Designing a minibinder against a Cystobacterineae response regulatory domain

The target is a response regulatory domain-containing protein from Cystobacterineae.

Target sequence: MLSPIVLISDDEPLVVSALAREARRTGLASVADTTSRHVLELARQHRPAVIILDIHQREDGRDLLARLKQDPETRECKVVILSGVEDQFTRHVCFELGADAYEVKPFDHTFMTRVARMAGLLALSAQGPAASGA

Starting minibinder: SPLEAFLRAVRNFGDDPGNEAANARAVRESLRELAERSSDPKLRRKAAAFVPLGESDPSAFNLSNVRIIALILQQP

Predicted starting complex, target first:
Amino acid sequence: MLSPIVLISDDEPLVVSALAREARRTGLASVADTTSRHVLELARQHRPAVIILDIHQREDGRDLLARLKQDPETRECKVVILSGVEDQFTRHVCFELGADAYEVKPFDHTFMTRVARMAGLLALSAQGPAASGA
Amino acid sequence: SPLEAFLRAVRNFGDDPGNEAANARAVRESLRELAERSSDPKLRRKAAAFVPLGESDPSAFNLSNVRIIALILQQP
């Protein structure tokens, strides 16, 4: 069973602070790793519903993504890639590795709401007549 | 096997990264062979998705990216 927690793996402290503030605004707890070294450990420990994963940090985020999706204890966690650049090769490989979404920085005010929806916190409560059902 | 040939090309690239153009070419050729000749239809499909990416942007077949391709193709 996954927890209503977002794990934030990004080596930019201002990005982590902004994401954590947005998570709190939408009702998600957050855990952060600015070093990339503890992502798998934190994911196993907290069983987060969503992991927000930067590509360009000390460890390659694509390698971290692959390891998260190969581990039975963490592969159910949704993984949202939050990348500094749009790159079709990297986008393709991330989806092949099991990413659930790929977003490009900077993120807008709707981003964390979409993450919370993935976490099941806002599953259908924010949908109106114009949105598809889930 | 075609997968073993592809992985050997990636390993050779890692052993001699300064010869980038020749190694990238060898990786692209072995990937094309894998996409055409592997007996595993899932592996053929995965490999085939990468062939045009390397042809349209040869710089995409740098060592870092080809190692990620190798990781994907070795997944069960």

All structures and binding effects here are computational predictions, with no experimental measurements behind them.

Step 1. Introduced into the starting design, N65→W produces a large loss in predicted binding. N65, on the binder's fourth helix, hydrogen-bonds to target R62 and rests against target F89. With tryptophan there, the complex can no longer be modelled reliably, so there are no new contacts to interpret. A likely explanation is that the indole is too bulky for this spot and cannot reproduce the bond that a small amide makes to arginine. N65 stays.

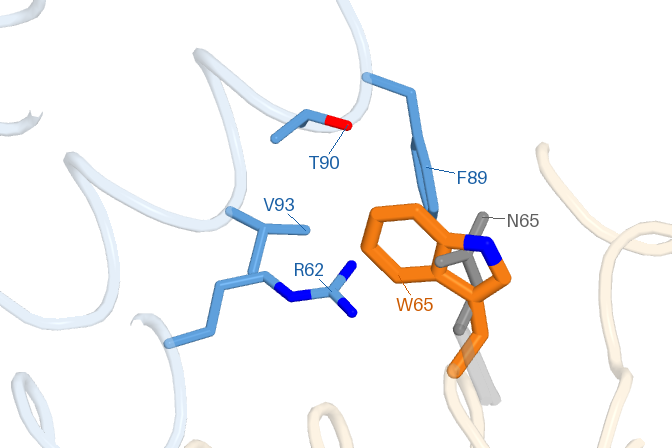
N65→W with target R62, F89, T90 and V93, showing the old side chain in gray, the new one in orange and the target's residues in blue. These views use one predicted model apiece and draw its polar contacts as dashes; the text goes by what most predictions agree on, which may be fewer bonds.

Step 2. After L53→F, the predicted affinity for the target is much higher. L53, on the binder's third helix, lies against target F89 and H92; phenylalanine keeps both and also touches Q88 on the same target helix. The extra neighbour may matter less than the shape of the side chain, since a broad, flat ring is well suited to a surface formed by phenylalanine and histidine rings. This design becomes the running best.

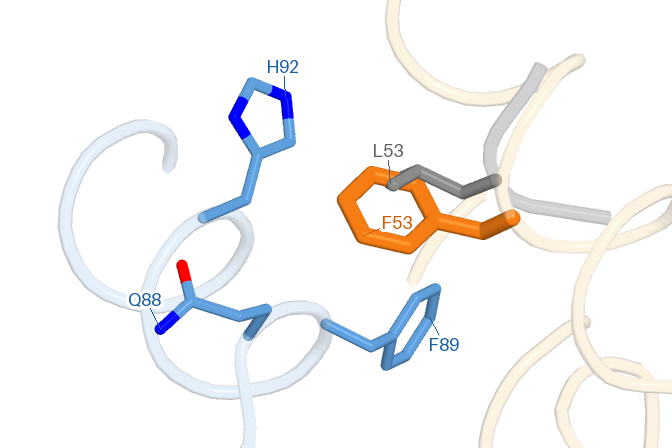
L53→F with target Q88, F89 and H92.

Step 3. With I69→W, the binder is expected to hold the target far more loosely than the running best does. I69, a turn beyond N65 on the fourth helix, sits against target F89. The tryptophan variant yields no trustworthy binding arrangement. Presumably there is too little room for a double ring beside F89, although without a reliable structure that remains an inference. I69 is retained.

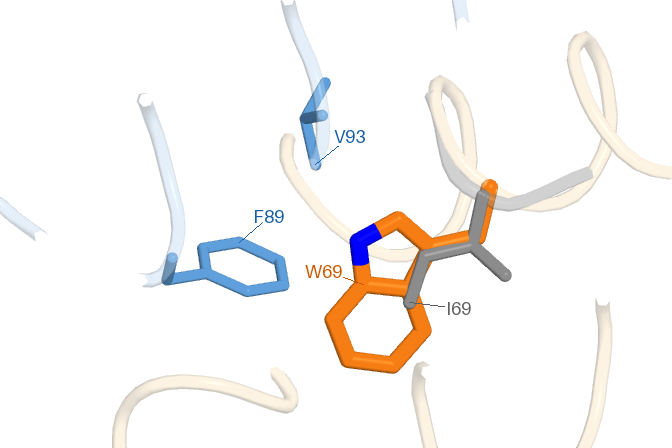
I69→W with target F89 and V93.

Step 4. Introduced into the running best, F50→L produces a gain in computed binding. F50, about a turn before F53 on the binder's third helix, contacts target F89, H92 and V93, whereas leucine keeps only H92. The contacts alone do not explain why less coverage should help. Possibly the smaller side chain relieves crowding and lets F53 and the fourth helix settle more comfortably around target F89. The running best now carries both L53→F and F50→L.

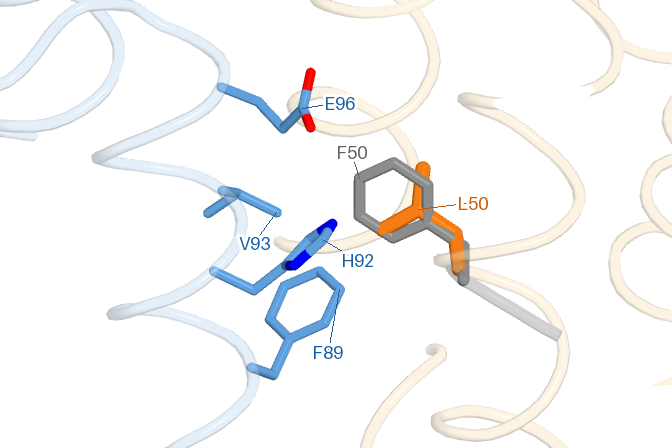
F50→L with target F89, H92, V93 and E96.

Step 5. After L71→R, the modelled affinity is about the same. In the running best, L71 on the fourth helix lies against target A66 and L97. Arginine preserves those contacts, as its long aliphatic stem allows, and adds a salt bridge to target D63. An ion pair that water can reach often returns little more than the cost of desolvating it and ordering the side chain, which may be the case here. L71 stays.

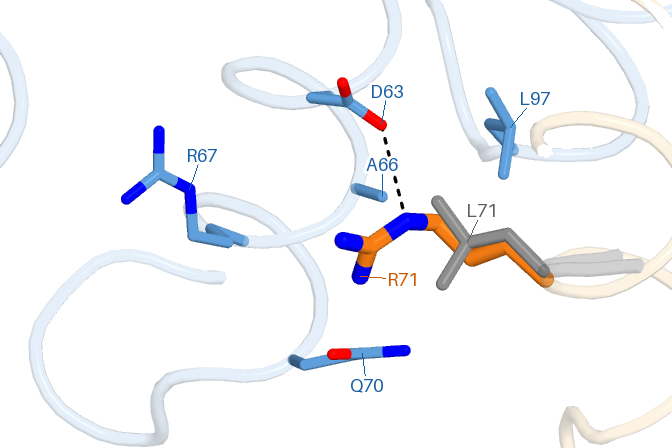
L71→R with target D63, A66, R67, Q70 and L97.

Step 6. With F53→L, the binder is predicted to bind much more loosely. This restores the original leucine, now alongside L50. It touches target Q88, F89 and H92 just as phenylalanine does, and binder A60 picks up a contact with F89 as well. Merely reaching Q88 therefore seems not to account for step 2. The difference more probably lies in how fully and rigidly the ring covers this patch, and F53 is kept.

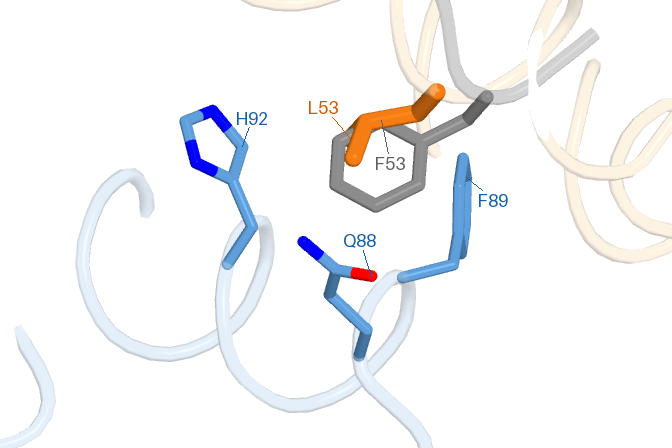
F53→L with target Q88, F89 and H92.

Step 7. Introduced into the running best, F53→S produces a large loss in predicted binding. Serine still touches target F89 but gives up Q88 and H92. A short hydroxyl side chain offers very little nonpolar surface, so it probably leaves bare most of what the ring covers. The substitution is dropped.

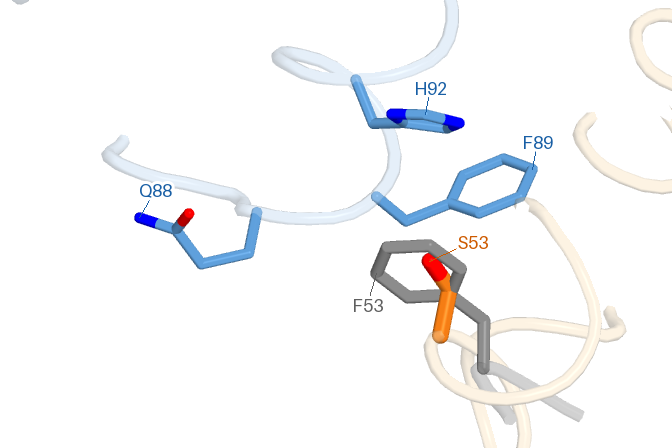
F53→S with target Q88, F89 and H92.

Step 8. After N65→K, the computed affinity is much lower. Lysine keeps the contact with target F89 but loses the hydrogen bond to target R62, and the neighbouring binder residue S64 loses its own bond to R62 too. Asparagine has a carbonyl oxygen that can accept a hydrogen bond from arginine; lysine can only donate, and brings a like charge. Together with step 1, this suggests that the position needs a compact acceptor. N65 remains.

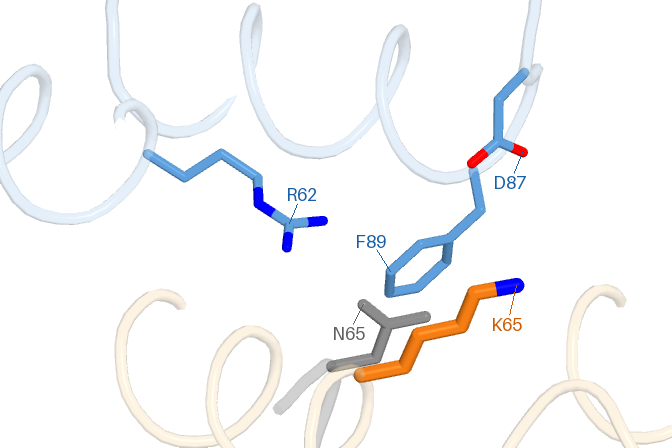
N65→K with target R62, D87 and F89.

Step 9. With L71→I, the binder is expected to bind about as well as the running best. Where leucine sits against target A66 and L97, isoleucine, which branches closer to the backbone, only grazes D63, A66, Q70 and L97. That lighter contact costs so little suggests, as step 5 does, that close packing at this position contributes only modestly. With nothing gained, L71 is kept.

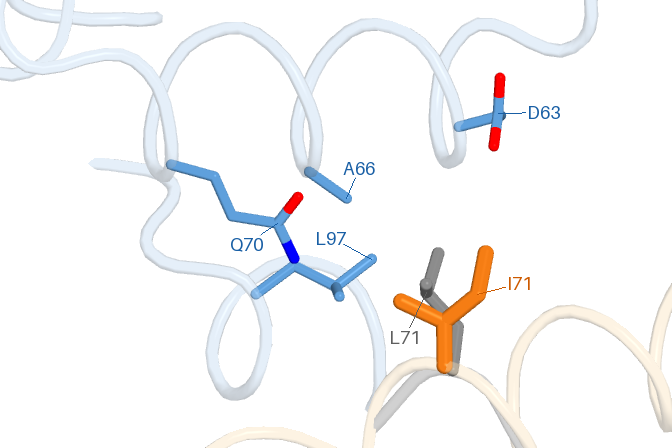
L71→I with target D63, A66, Q70 and L97.

Step 10. Introduced into the running best, F53→D produces a large loss in modelled binding. The ring's contacts with target Q88, F89 and H92 vanish, and aspartate makes no lasting contact in their place. Binder L50 also loses H92, while binder L71 gains a contact with target D63. A short carboxylate prefers water to a largely aromatic surface, and the pattern suggests that the third helix eases away from the target once its ring is gone. F53 stays.

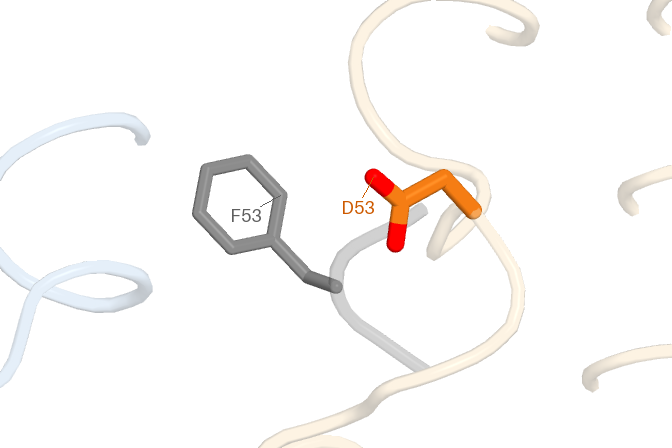
F53→D, with the old binder laid onto the new pose and no target residue close enough to be drawn.

Step 11. After I69→Q, the predicted affinity is essentially unchanged. Glutamine rests on target F89 as isoleucine does. Elsewhere, binder A60 gains a contact with F89, binder L50 loses H92, and binder D57 comes near the like-charged target D87. These shifts may offset one another. Set beside step 3, the result suggests that size matters more than polarity at position 69. The running best keeps I69.

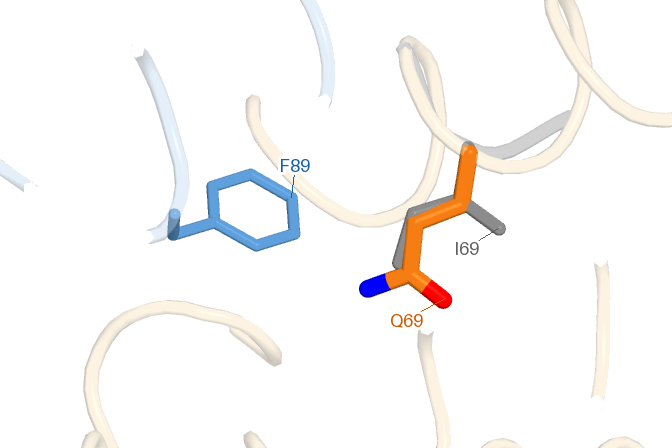
I69→Q with target F89.

Step 12. With I68→Y, the binder is predicted to bind more loosely. I68, on the fourth helix, lies against target R62 and V93. Tyrosine keeps both, leans on target D63, and hydrogen-bonds to target D60, in a loop, as well as to D63. However, the bond from binder S64 to R62 disappears. The larger side chain may disturb the arrangement around that arginine, and new bonds to well-hydrated carboxylates apparently do not compensate. I68 is retained.

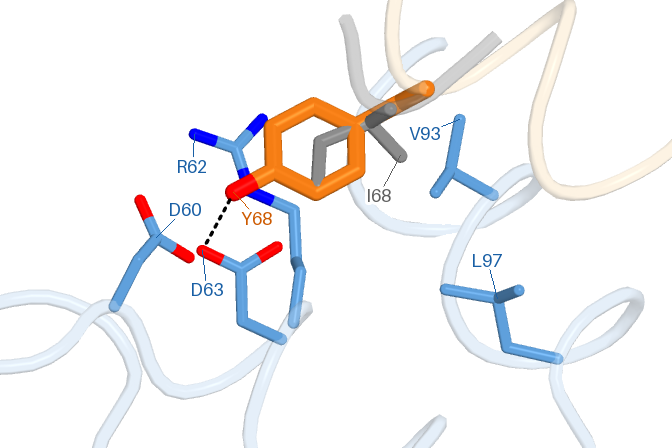
I68→Y with target D60, R62, D63, V93 and L97.

Step 13. Introduced into the running best, F53→M produces a loss in computed binding. Methionine holds on to target F89 and H92 but not Q88. The loss is smaller than with leucine, serine or aspartate, perhaps because a long, polarizable side chain can partly imitate a ring against aromatic neighbours. It lacks the flat, rigid face of phenylalanine, however, and F53 stays.

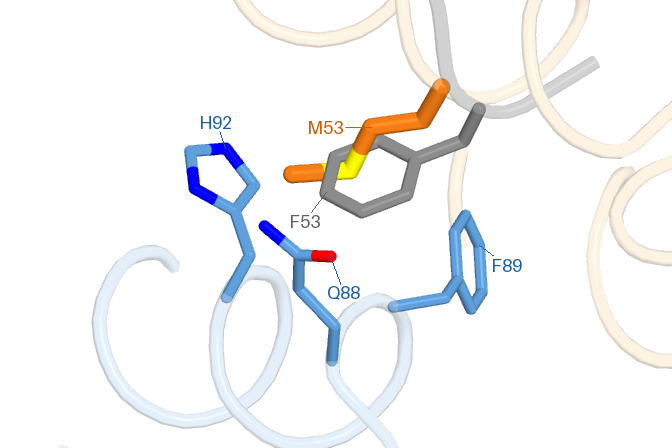
F53→M with target Q88, F89 and H92.

Step 14. After L71→W, the expected affinity is lower. Tryptophan keeps target A66 but trades L97 for Q70, and binder Q75 gains a hydrogen bond to Q70. Leucine, arginine and isoleucine all maintain at least a light touch on L97, so the indole may be too bulky to fit toward that hydrophobic residue and may gain less from the polar surface it meets instead. L71 is kept.

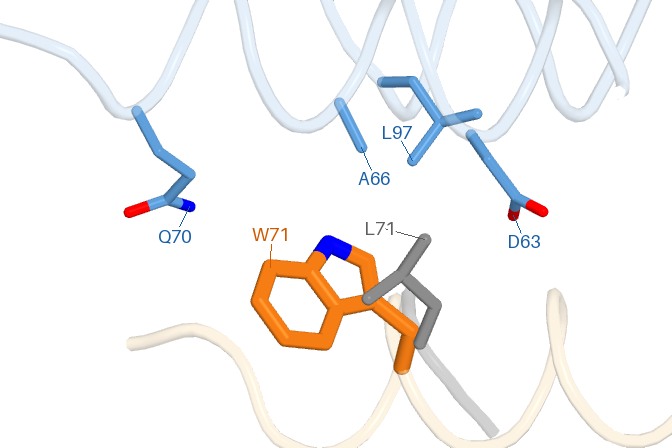
L71→W with target D63, A66, Q70 and L97.

Step 15. With Q75→I, the binder is predicted to bind much as the running best does. Q75, in the loop at the binder's C-terminus, only brushes target E96 and L97, and isoleucine settles against target Q70 instead. Exchanging one peripheral contact for another probably matters little in a tail that is likely to be mobile. The substitution is not carried forward.

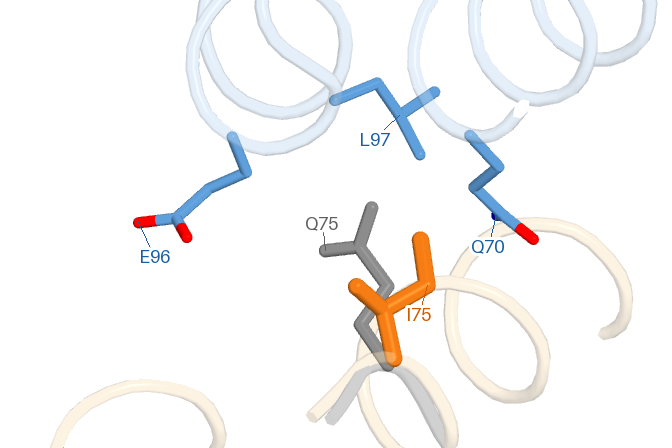
Q75→I with target Q70, E96 and L97.

Step 16. Introduced into the running best, I68→D produces a large loss in predicted binding. Aspartate still contacts target R62 and V93 and forms a salt bridge with R62, but it also lies close to the negatively charged target D60. Binder S64 and N65 both lose their hydrogen bonds to R62. The new ion pair thus seems to come at the expense of the existing network, while placing a charge against nonpolar V93. I68 stays.

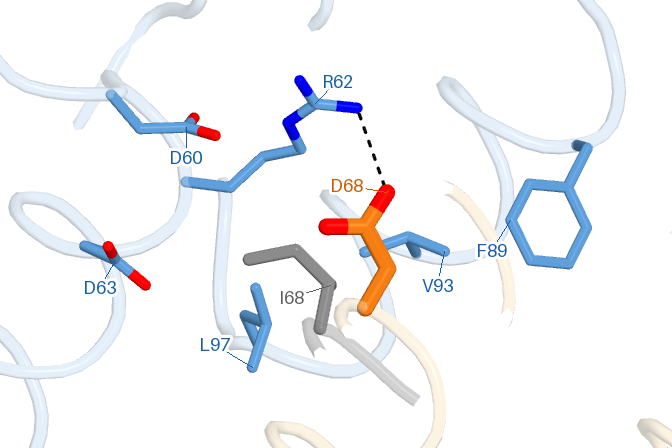
I68→D with target D60, R62, D63, F89, V93 and L97.

The best design overall is the one from step 4, carrying L53→F and F50→L. Its interface is modelled with confidence, and it is predicted to bind far better than the starting design.

Final sequence: SPLEAFLRAVRNFGDDPGNEAANARAVRESLRELAERSSDPKLRRKAAALVPFGESDPSAFNLSNVRIIALILQQP

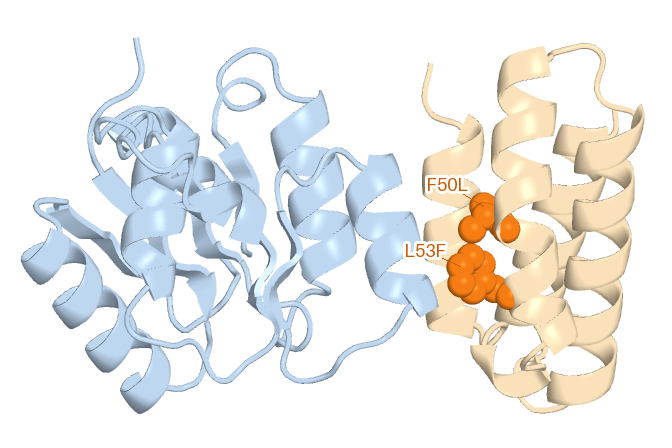
The final complex, with the target in pale blue, the binder in pale orange and the side chains that differ from the start as orange spheres.

The predictions favor a binder that covers the target helix bearing F89, H92 and V93 while hydrogen-bonding to target R62. On the binder's third helix, they favor an aromatic ring at position 53, where phenylalanine outdoes every alternative tried, and beside it the smaller leucine over phenylalanine at 50. On the fourth helix, they favor a small, neutral acceptor at 65, with N65 and S64 sharing R62, and a compact hydrophobe at 68 against R62 and V93. Binder I72 contacts target V93, E96 and L97, but neither it nor S64 is varied, so their individual contributions are untested.

The other positions tried are more forgiving: 69 accepts isoleucine or glutamine, 71 leucine, isoleucine or arginine, and 75 glutamine or isoleucine. The predictions argue against tryptophan at 65, 69 or 71, small polar or acidic residues at 53, a positive charge at 65, and tyrosine or aspartate at 68. They also give no reason to chase extra salt bridges or hydrogen bonds, especially where these cost the existing bonds to target R62.